The target is the cystatin domain-containing protein from Iguania; the sequence may cover only one domain of it.

Target sequence: MALFRQQSFLFLSWALLVLAAAEEVSQPGFVGGWRDRSVSDPEVMKAAAFAVQAYNEASNSRMYFKGQRILEAKSQVVAGIKYSLTVEMVSTMCEKKGGSGLEKVDLDHCKMPPEGEQKKQVCNFQVWSRPWLQDTQLLHMSCSEMTS

Starting antibody, heavy chain (HC) and light chain (LC), with residues counted sequentially along each chain: VH: EVQLQESGPSLVKPSQTLSLTCSVTGDSITDDLWSWIRKFPGNKLEYMGYIFFKGITAYHPSLKSRISITRDTSKNQYYLQLNSVTTEDTATYYCARTEDDYWGQGTSVTVSS VL: DIVLTQSPATLSVTPGDSVSLSCRASQSVEDYLHWYQQKSHESPRLLIKYGSERVSGIPSRFSGSGSGTDFTLSINSVETEDFGMYFCQQLYGAHYTFGGGTKLEIK

Predicted complex (target, then binder):
Amino acid sequence: MALFRQQSFLFLSWALLVLAAAEEVSQPGFVGGWRDRSVSDPEVMKAAAFAVQAYNEASNSRMYFKGQRILEAKSQVVAGIKYSLTVEMVSTMCEKKGGSGLEKVDLDHCKMPPEGEQKKQVCNFQVWSRPWLQDTQLLHMSCSEMTS
Amino acid sequence: EVQLQESGPSLVKPSQTLSLTCSVTGDSITDDLWSWIRKFPGNKLEYMGYIFFKGITAYHPSLKSRISITRDTSKNQYYLQLNSVTTEDTATYYCARTEDDYWGQGTSVTVSS
Amino acid sequence: DIVLTQSPATLSVTPGDSVSLSCRASQSVEDYLHWYQQKSHESPRLLIKYGSERVSGIPSRFSGSGSGTDFTLSINSVETEDFGMYFCQQLYGAHYTFGGGTKLEIK
Repeated sequence: MALFRQQSFLFLSWALLVLAAAEEVSQPGFVGGWRDRSVSDPEVMKAAAFAVQAYNEASNSRMYFKGQRILEAKSQVVAGIKYSLTVEMVSTMCEKKGGSGLEKVDLDHCKMPPEGEQKKQVCNFQVWSRPWLQDTQLLHMSCSEMTS
Repeated sequence: EVQLQESGPSLVKPSQTLSLTCSVTGDSITDDLWSWIRKFPGNKLEYMGYIFFKGITAYHPSLKSRISITRDTSKNQYYLQLNSVTTEDTATYYCARTEDDYWGQGTSVTVSS
Repeated sequence: DIVLTQSPATLSVTPGDSVSLSCRASQSVEDYLHWYQQKSHESPRLLIKYGSERVSGIPSRFSGSGSGTDFTLSINSVETEDFGMYFCQQLYGAHYTFGGGTKLEIK
């Protein structure tokens, strides 16, 4: 219920507590090959870093965004490994040189603006990796702003 | 529900080309991984290859010089072509989307003079 | 080339017995290994994904374990409907391959 939105910011709270209380009784297997992945898995983190770089290259923002955390990760074996990633993105104070976002930047060293000035987005990425070809591509990106 | 059905000749002469069609209903073939698999008389399975989005293919190394997998998204069909067949290519041929376990019924092909 | 070696080639059992089927890969496939069942005159049926994940609708008597190079399919208390061929498949690289199969037959 919305009443829990004012709780601690320590968790992705079940602000949907009432919705989550009716847990799916049946958890279907991975139809189509998708499986859940740990957001701390090194390969998931590598795929997310690739997606964040692709976001910055495509974005019209003057400032770099960084992936603040991975909210959800799934993978599927389809001629390689396809990742489905939900990533919380936050604006940084690092400016794109020439506005392109093609430069290499260490996003971990980019400072964030004050909390009330941070721009946040939730992005869903699909990243396809064929390690034997050293090939990684962004297949899909869809972002929504987080406003309050 | 996705359904796959193989079609093509049941008898092919040695040195000829085996051509099979997989007709798919219930989903578009554009974005998924679509496979050809065969079962030999001795109950051995061989993954022959697949076609994936953008027409990306991969083939079993032993077949690489004689196999072609193609598709026609407007007909929602994909195809197997196996050149220069021998009696060792006698098998039941399946088309499949194995990621979610949809298979055709299989079509028996005999290679014989 | 990733070769999958299944053993035994044939396993003769009485209904009610518990059995284990082995699949060994020539190199690590991590957990990118699936198990299929194929009965006479039927298409293959997926049982286990990623070494241990049972597919929805598959009886709980089927279980999978292992990772890397050594994988096991276990059937606890074999039923008459379980007789047939069992295949492992690796999906690690560009070229998927099947093992040679294990035939589960009635004693």

Everything below about structure and binding is computed from models, and none of it has been tested at the bench.

### Trial 1: HC F52G/E99K, LC D31Y/S56A

Outcome of HC F52G/E99K with LC D31Y/S56A: predicted to destabilize the complex with the target, so the starting antibody remained the working design. There, HC Phe52 rested against target Val78 and Trp128, HC Glu99 touched Val78, and LC Asp31 formed a salt bridge with target Arg35. LC Ser56 only grazed Pro28 and Gly29. The mutant had no reliable modeled placement, so its new contacts can't be read. One likely factor is that tyrosine, being uncharged, can't replace the aspartate's salt bridge.

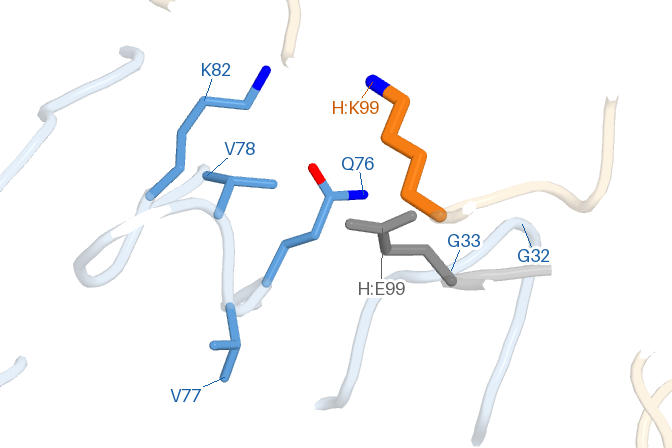
HC E99K, with the old side chain in gray, the new one in orange and target residues including Val77, Val78 and Lys82 in blue. Dashes in these pictures mark polar contacts in a single prediction; the text goes by what most predictions agree on, which may be fewer bonds.

### Trial 2: HC L33I/Y50K, LC D31Y/Y32A

Change: HC L33I/Y50K plus LC D31Y/Y32A. Verdict: predicted destabilizing for binding, and the working design stood. HC Leu33 had covered target Val78 and Ala79, with HC Tyr50 also against Ala79. On the light chain, Asp31 paired with target Arg35 and Tyr32 lay on Val77. The model couldn't place this mutant with any certainty. Alanine is far smaller than tyrosine, which probably cost contact at Val77, but four mutations moved together and none can be singled out.

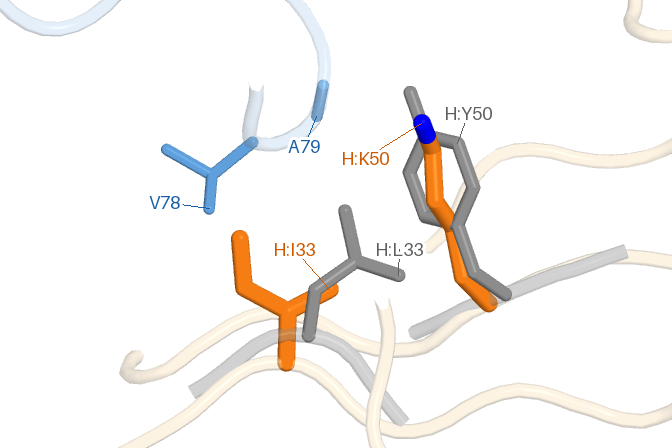
HC L33I and Y50K laid onto the earlier design's pose, beside target Val78 and Ala79.

### Trial 3: HC D32N, LC A94K

For the HC D32N / LC A94K mutant, the predicted strength of binding shrank, and nothing was carried forward. HC Asp32 had no lasting contact with the target, while LC Ala94 sat against target Trp132. With no trustworthy pose for the mutant, the contacts don't explain the loss, and it isn't clear which of the two mutations mattered.

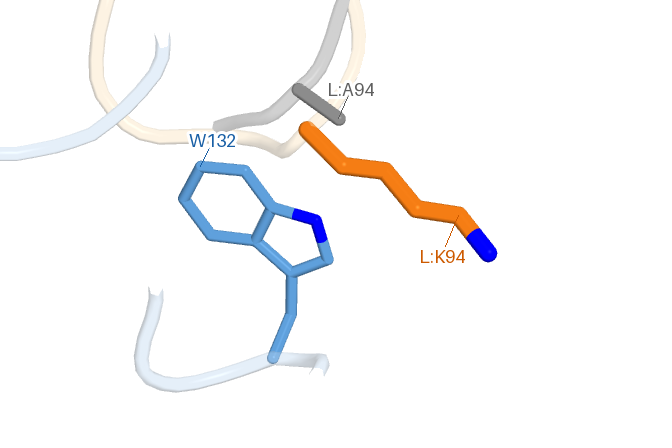
LC A94K next to target Trp132.

### Trial 4: LC K49R/Y50K/L91Y/A94L

Outcome of LC K49R/Y50K/L91Y/A94L: again a predicted destabilization, with the working design unchanged. LC Tyr50 had done several jobs, with its side chain hydrogen-bonding to the backbone of target Gly33 and lying against Arg35 and Val77. LC Leu91 also touched Val77, LC Ala94 met Trp132, and LC Lys49 was only marginally near Gly32 and Gly33. The mutant's own contacts were too uncertain to use. A plausible contributor is that lysine lacks the aromatic ring Tyr50 had offered to Val77.

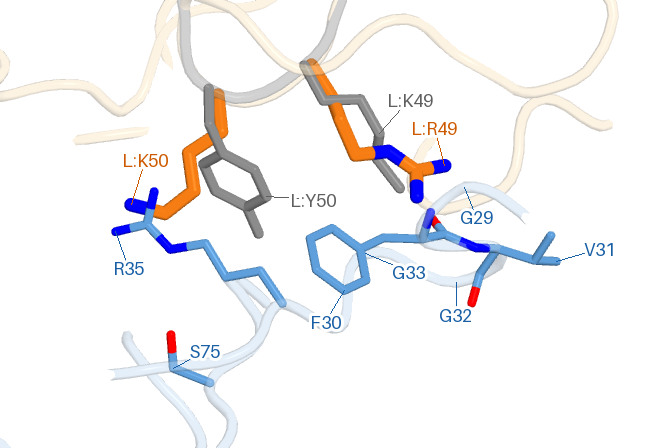
LC Y50K and K49R laid onto the earlier design's pose, near target Gly33 and Arg35.

### Trial 5: HC Y50V/F52L, LC S56Y/L91E

Change: HC Y50V/F52L plus LC S56Y/L91E. Verdict: predicted destabilizing for binding, so the working design stayed put. Before the change, HC Tyr50 met target Ala79, HC Phe52 met Val78 and Trp128, and LC Leu91 met Val77. LC Ser56 was peripheral, just reaching Pro28 and Gly29. No firm pose came out for the mutant. Glutamate puts a negative charge where a greasy leucine had faced a greasy valine, which may be part of the problem.

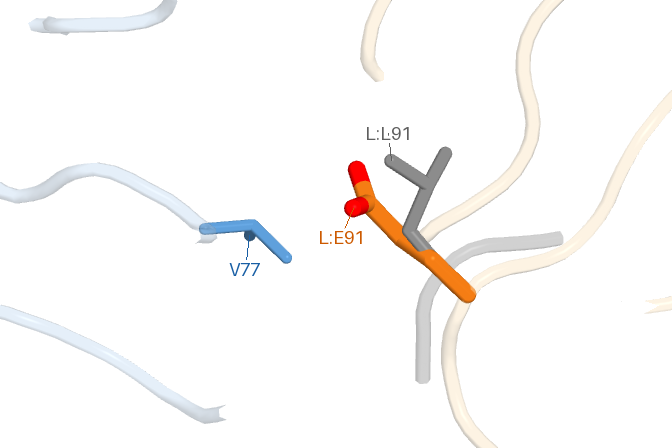
LC L91E laid onto the earlier design's pose, facing target Val77.

### Trial 6: HC D32N/L33M, LC E30K/A94K

For the HC D32N/L33M and LC E30K/A94K mutant, the predicted strength of binding grew, and it became the working design. LC residue 30 went from no lasting contact as glutamate to a salt bridge with target Glu43 as lysine, a sensible match of opposite charges. HC Asn32 now touched target Val31. HC Met33 kept Val78 but gave up Ala79, and LC Lys94 still lay along Trp132. LC Tyr96, itself unmutated, gained contact with Val77. D32N and A94K had been in a losing pair earlier, so their effect seems to depend on the company they keep.

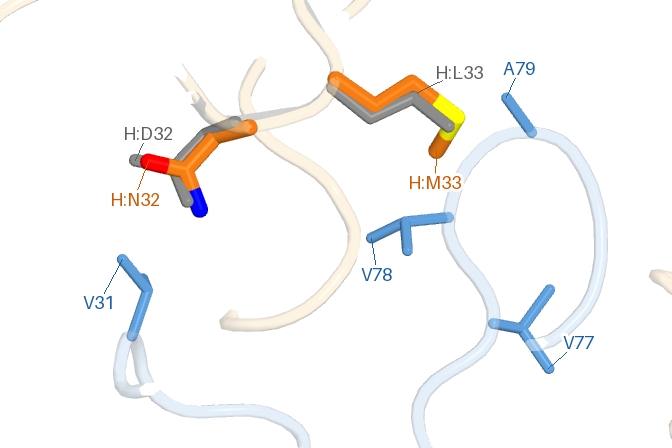
HC L33M and D32N, with the old binder laid onto the new pose, near target Val31, Val78 and Ala79.

### Trial 7: HC E99K, LC Y32T

Outcome of HC E99K with LC Y32T: predicted to destabilize the complex heavily, and it was dropped. In the working design, HC Glu99 lay against target Val78. LC Tyr32 hydrogen-bonded to target Glu43 and covered Val77 and Ile81. The mutant couldn't be placed dependably. Threonine is much smaller than tyrosine and probably can't span the same contacts, though the E99K charge reversal may share the blame.

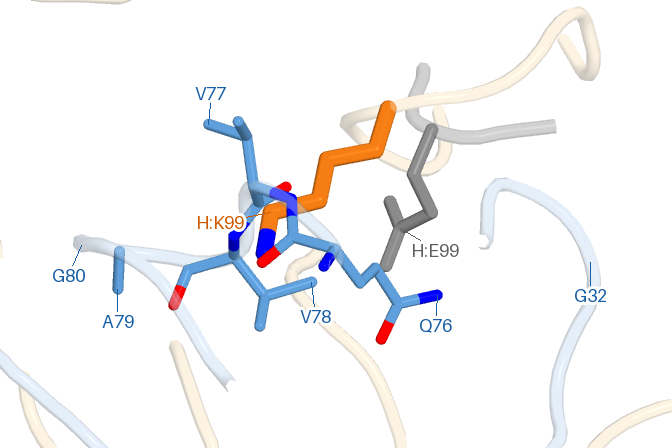
HC E99K laid onto the earlier design's pose, near target Val77 and Val78.

### Trial 8: HC F52Y, LC Y50K/L91E/G93D

Change: HC F52Y plus LC Y50K/L91E/G93D. Verdict: predicted strongly destabilizing for binding, with no change to the working design. HC Phe52 had been in contact with target Val78, Ala79 and Trp128, LC Tyr50 with Arg35 and Val77, and LC Leu91 with Val77. LC Gly93 was at the fringe of Trp132. The mutant's pose was too doubtful to interpret. The charged L91E side chain again looks poorly suited to Val77, but this set doesn't isolate it.

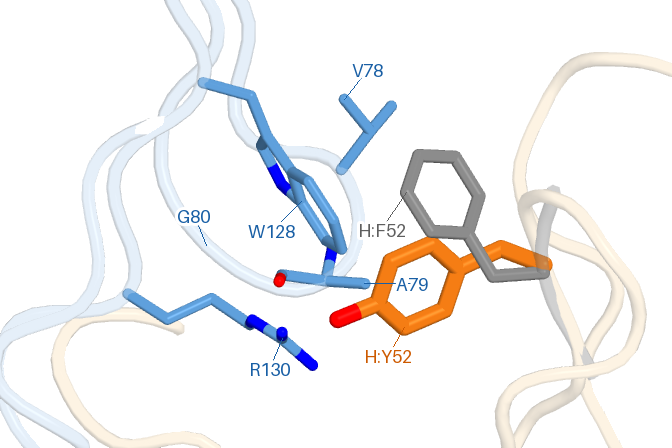
HC F52Y laid onto the earlier design's pose, near target Val78, Ala79 and Trp128.

### Trial 9: HC F52N, LC Y92L

For the HC F52N / LC Y92L mutant, the predicted strength of binding grew, and both mutations were kept. HC Phe52 had made broad contact with target Val78, Ala79 and Trp128. Asn52 kept only Ala79 from that list, but its side chain hydrogen-bonded to the backbone of Val78, something phenylalanine can't do. The antibody also shifted: HC Phe53 reached Val78, HC Lys54 lay on Trp128, and the HC Asp100 side chain hydrogen-bonded to the backbone of Gly33. LC residue 92 had no lasting contact either way, so its share is unknown.

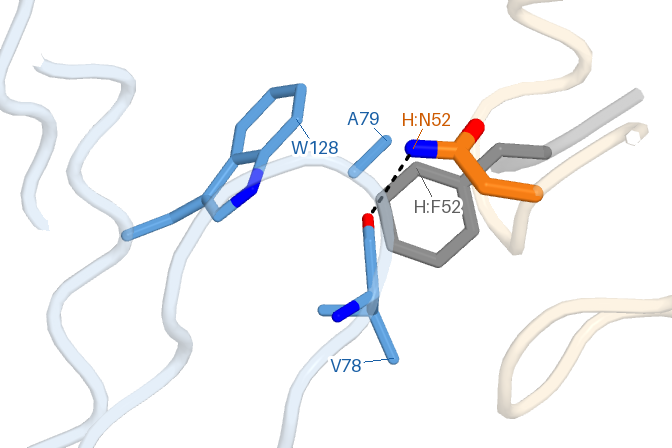
HC F52N near target Val78, Ala79 and Trp128.

### Trial 10: HC N52G, LC Y32W

Outcome of HC N52G with LC Y32W: a large predicted destabilization, so the working design held. HC Asn52 had its hydrogen bond to the Val78 backbone and its contact with target Ala79. LC Tyr32 bonded to target Glu43 and covered Val77 and Ile81. No clear pose emerged for the mutant. Glycine has no side chain to make the asparagine's hydrogen bond, and that may have hurt; tryptophan, which lacks tyrosine's hydroxyl, may have too.

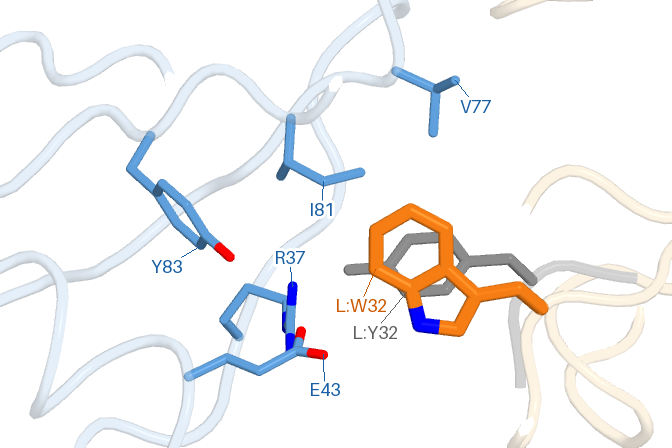
LC Y32W laid onto the earlier design's pose, near target Glu43, Val77 and Ile81.

### Trial 11: HC S28A/N52R/F53L, LC K30P

Change: HC S28A/N52R/F53L plus LC K30P. Verdict: predicted strongly destabilizing for binding, and the set was discarded. HC Asn52 had held the Val78 backbone and touched Ala79, while HC Phe53 spanned target Val78, Lys82, Trp128 and Leu139. LC Lys30 had its salt bridge with Glu43. HC Ser28 made no lasting contact. The new arrangement was unresolved. Proline carries no charge to pair with Glu43, one probable loss among several.

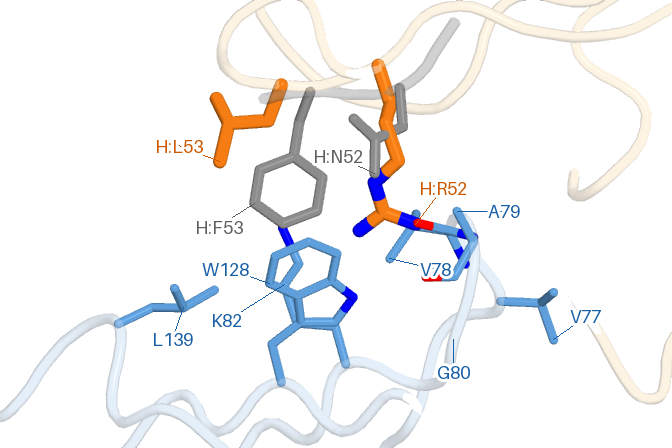
HC N52R and F53L laid onto the earlier design's pose, near target Val78, Trp128 and Leu139.

### Trial 12: LC Y50E/K94W

For the LC Y50E/K94W mutant, the predicted strength of binding shrank sharply, leaving the working design in place. LC Tyr50 had lain against target Arg35 and Val77, and LC Lys94 against Trp132. The mutant's pose was not dependable. Glutamate could in principle attract Arg35, yet like lysine it lacks tyrosine's ring, which may matter more beside Val77.

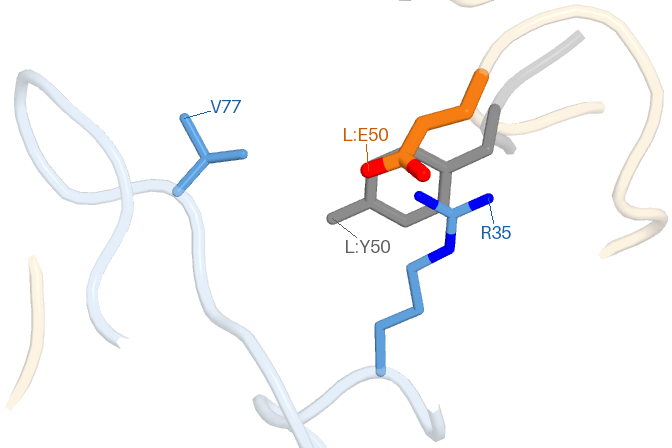
LC Y50E laid onto the earlier design's pose, near target Arg35 and Val77.

### Trial 13: HC M33L/T98G

Outcome of HC M33L/T98G: predicted to stabilize the complex with the target, making this the working design. Leu33, the original residue, touched both target Val78 and Ala79, where Met33 had touched only Val78. HC residue 98 had no lasting contact before or after. Nearby, the HC Glu99 side chain gained a hydrogen bond to the Val77 backbone, while HC Asp100 lost its contacts with Gly33. The gains may outweigh that loss, but the two mutations can't be separated.

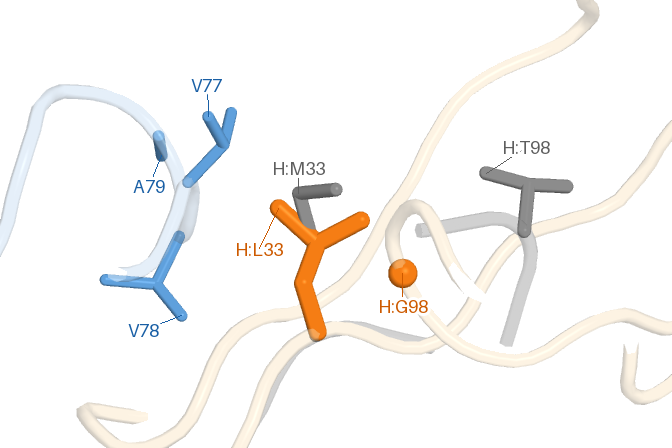
HC M33L and T98G near target Val77, Val78 and Ala79.

### Trial 14: HC A58G/D100L, LC H95L/Y96F

Change: HC A58G/D100L plus LC H95L/Y96F. Verdict: predicted stabilizing for binding, and all four were carried forward. The contacts don't explain why. LC Phe96 still met target Val77 but lost the tyrosine's hydrogen bond to the Ala79 backbone, and HC Asn52 no longer touched Ala79. HC Asp100 had only brushed Phe30 and Gly33, and Leu100 made no lasting contact. HC residue 58 and LC residue 95 had none before or after.

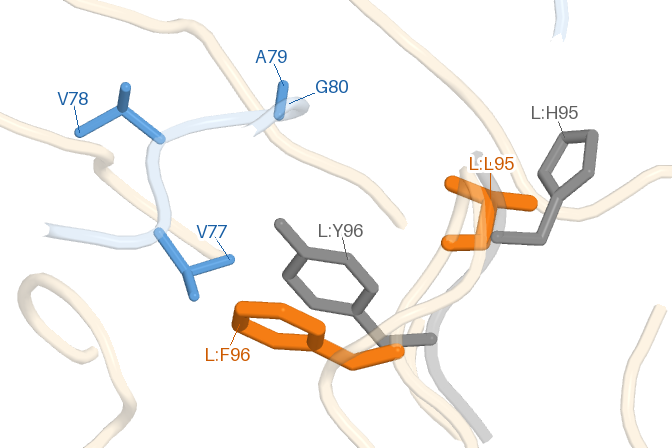
LC Y96F and H95L near target Val77 and Ala79.

### Trial 15: LC K30Y/Y32R

For the LC K30Y/Y32R mutant, the predicted strength of binding shrank sharply, and the working design was kept. LC Lys30 had paired with target Glu43, and LC Tyr32 had hydrogen-bonded to Arg37 and Glu43 while covering Val77 and Ile81. In the mutant the antibody sat differently: Tyr30 had no lasting contact, and the Arg32 side chain bonded to the backbone of target Met141 instead. Losing the positive charge opposite Glu43 probably contributed.

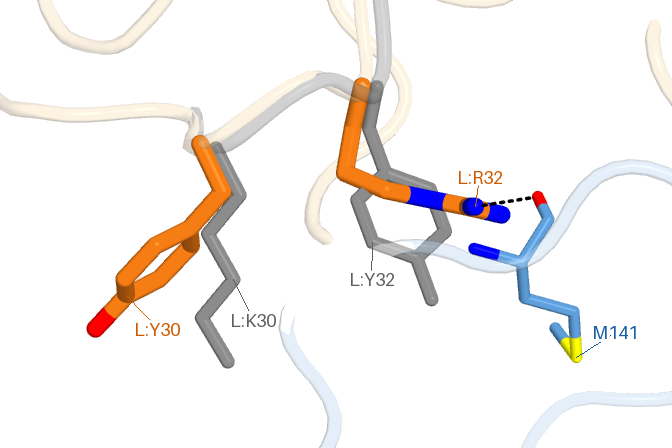
LC Y32R and K30Y, with the old binder laid onto the new pose, near target Met141.

### Trial 16: HC N52M/F53V

Outcome of HC N52M/F53V: a large predicted destabilization, and neither mutation was kept. Met52 lay against target Val78 but lost the asparagine's hydrogen bond to its backbone. Phe53 had covered Val78, Trp128 and Leu139; Val53 held none of them steadily. The pose shifted, and HC Lys54 came off Trp128. Valine is smaller and has no aromatic ring, a likely reason for the lost coverage.

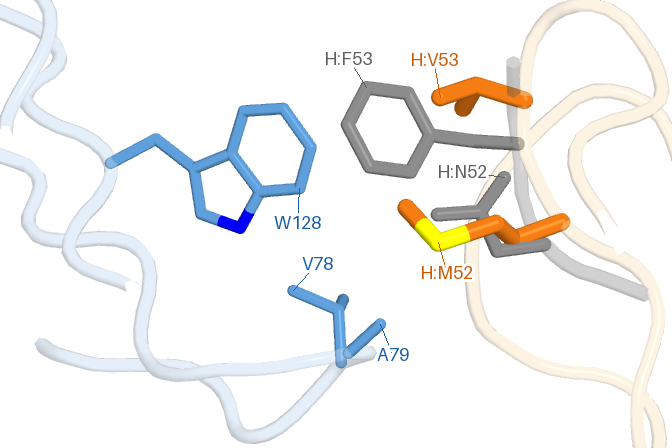
HC N52M and F53V, with the old binder laid onto the new pose, near target Val78, Ala79 and Trp128.

### What this target wants from a binder

The best design overall was the one from trial 14, predicted to bind far better than the starting antibody.

Final antibody, HC and LC: VH: EVQLQESGPSLVKPSQTLSLTCSVTGDSITDNLWSWIRKFPGNKLEYMGYINFKGITGYHPSLKSRISITRDTSKNQYYLQLNSVTTEDTATYYCARGELDYWGQGTSVTVSS VL: DIVLTQSPATLSVTPGDSVSLSCRASQSVKDYLHWYQQKSHESPRLLIKYGSERVSGIPSRFSGSGSGTDFTLSINSVETEDFGMYFCQQLLGKLFTFGGGTKLEIK

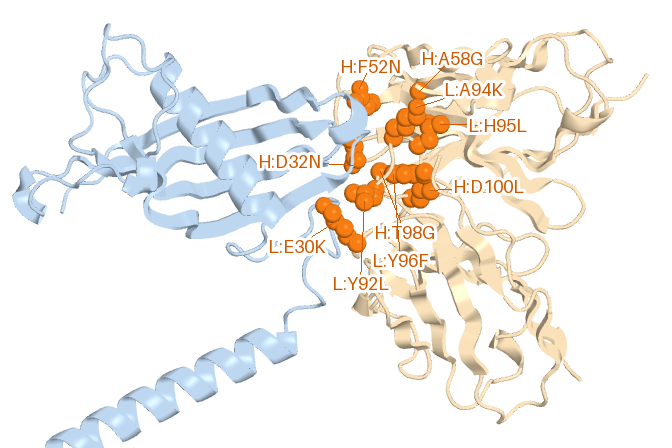
The whole final complex, with the target in pale blue, the binder in pale orange and the side chains that differ from the start as orange spheres.

The predictions favor a heavy chain that covers target Val78, Ala79 and Trp128. HC 53 appears to want a large aromatic: Phe53 spanned Val78, Trp128 and Leu139, and sets with Leu or Val there fell sharply. HC 52 did best as Asn, bonding to the Val78 backbone; Gly, Leu, Tyr, Arg and Met all appeared in losing sets. HC 33 worked as Leu or Met, and HC Glu99 is worth keeping, since both sets with Lys lost.

On the light chain, the predictions favor charge matching: Lys30 toward target Glu43 and Asp31 toward Arg35. Tyr32 looks hard to replace, as Ala, Thr, Trp and Arg all came with losses. Tyr50 is best left aromatic, because sets with Lys or Glu lost. Position 91 suits a greasy Leu against Val77, and Glu is best avoided there. Lys94 was in both a losing and a winning set, so its value is less certain.

Most of these mutations were tested in groups, so these are leanings, not proof about single residues.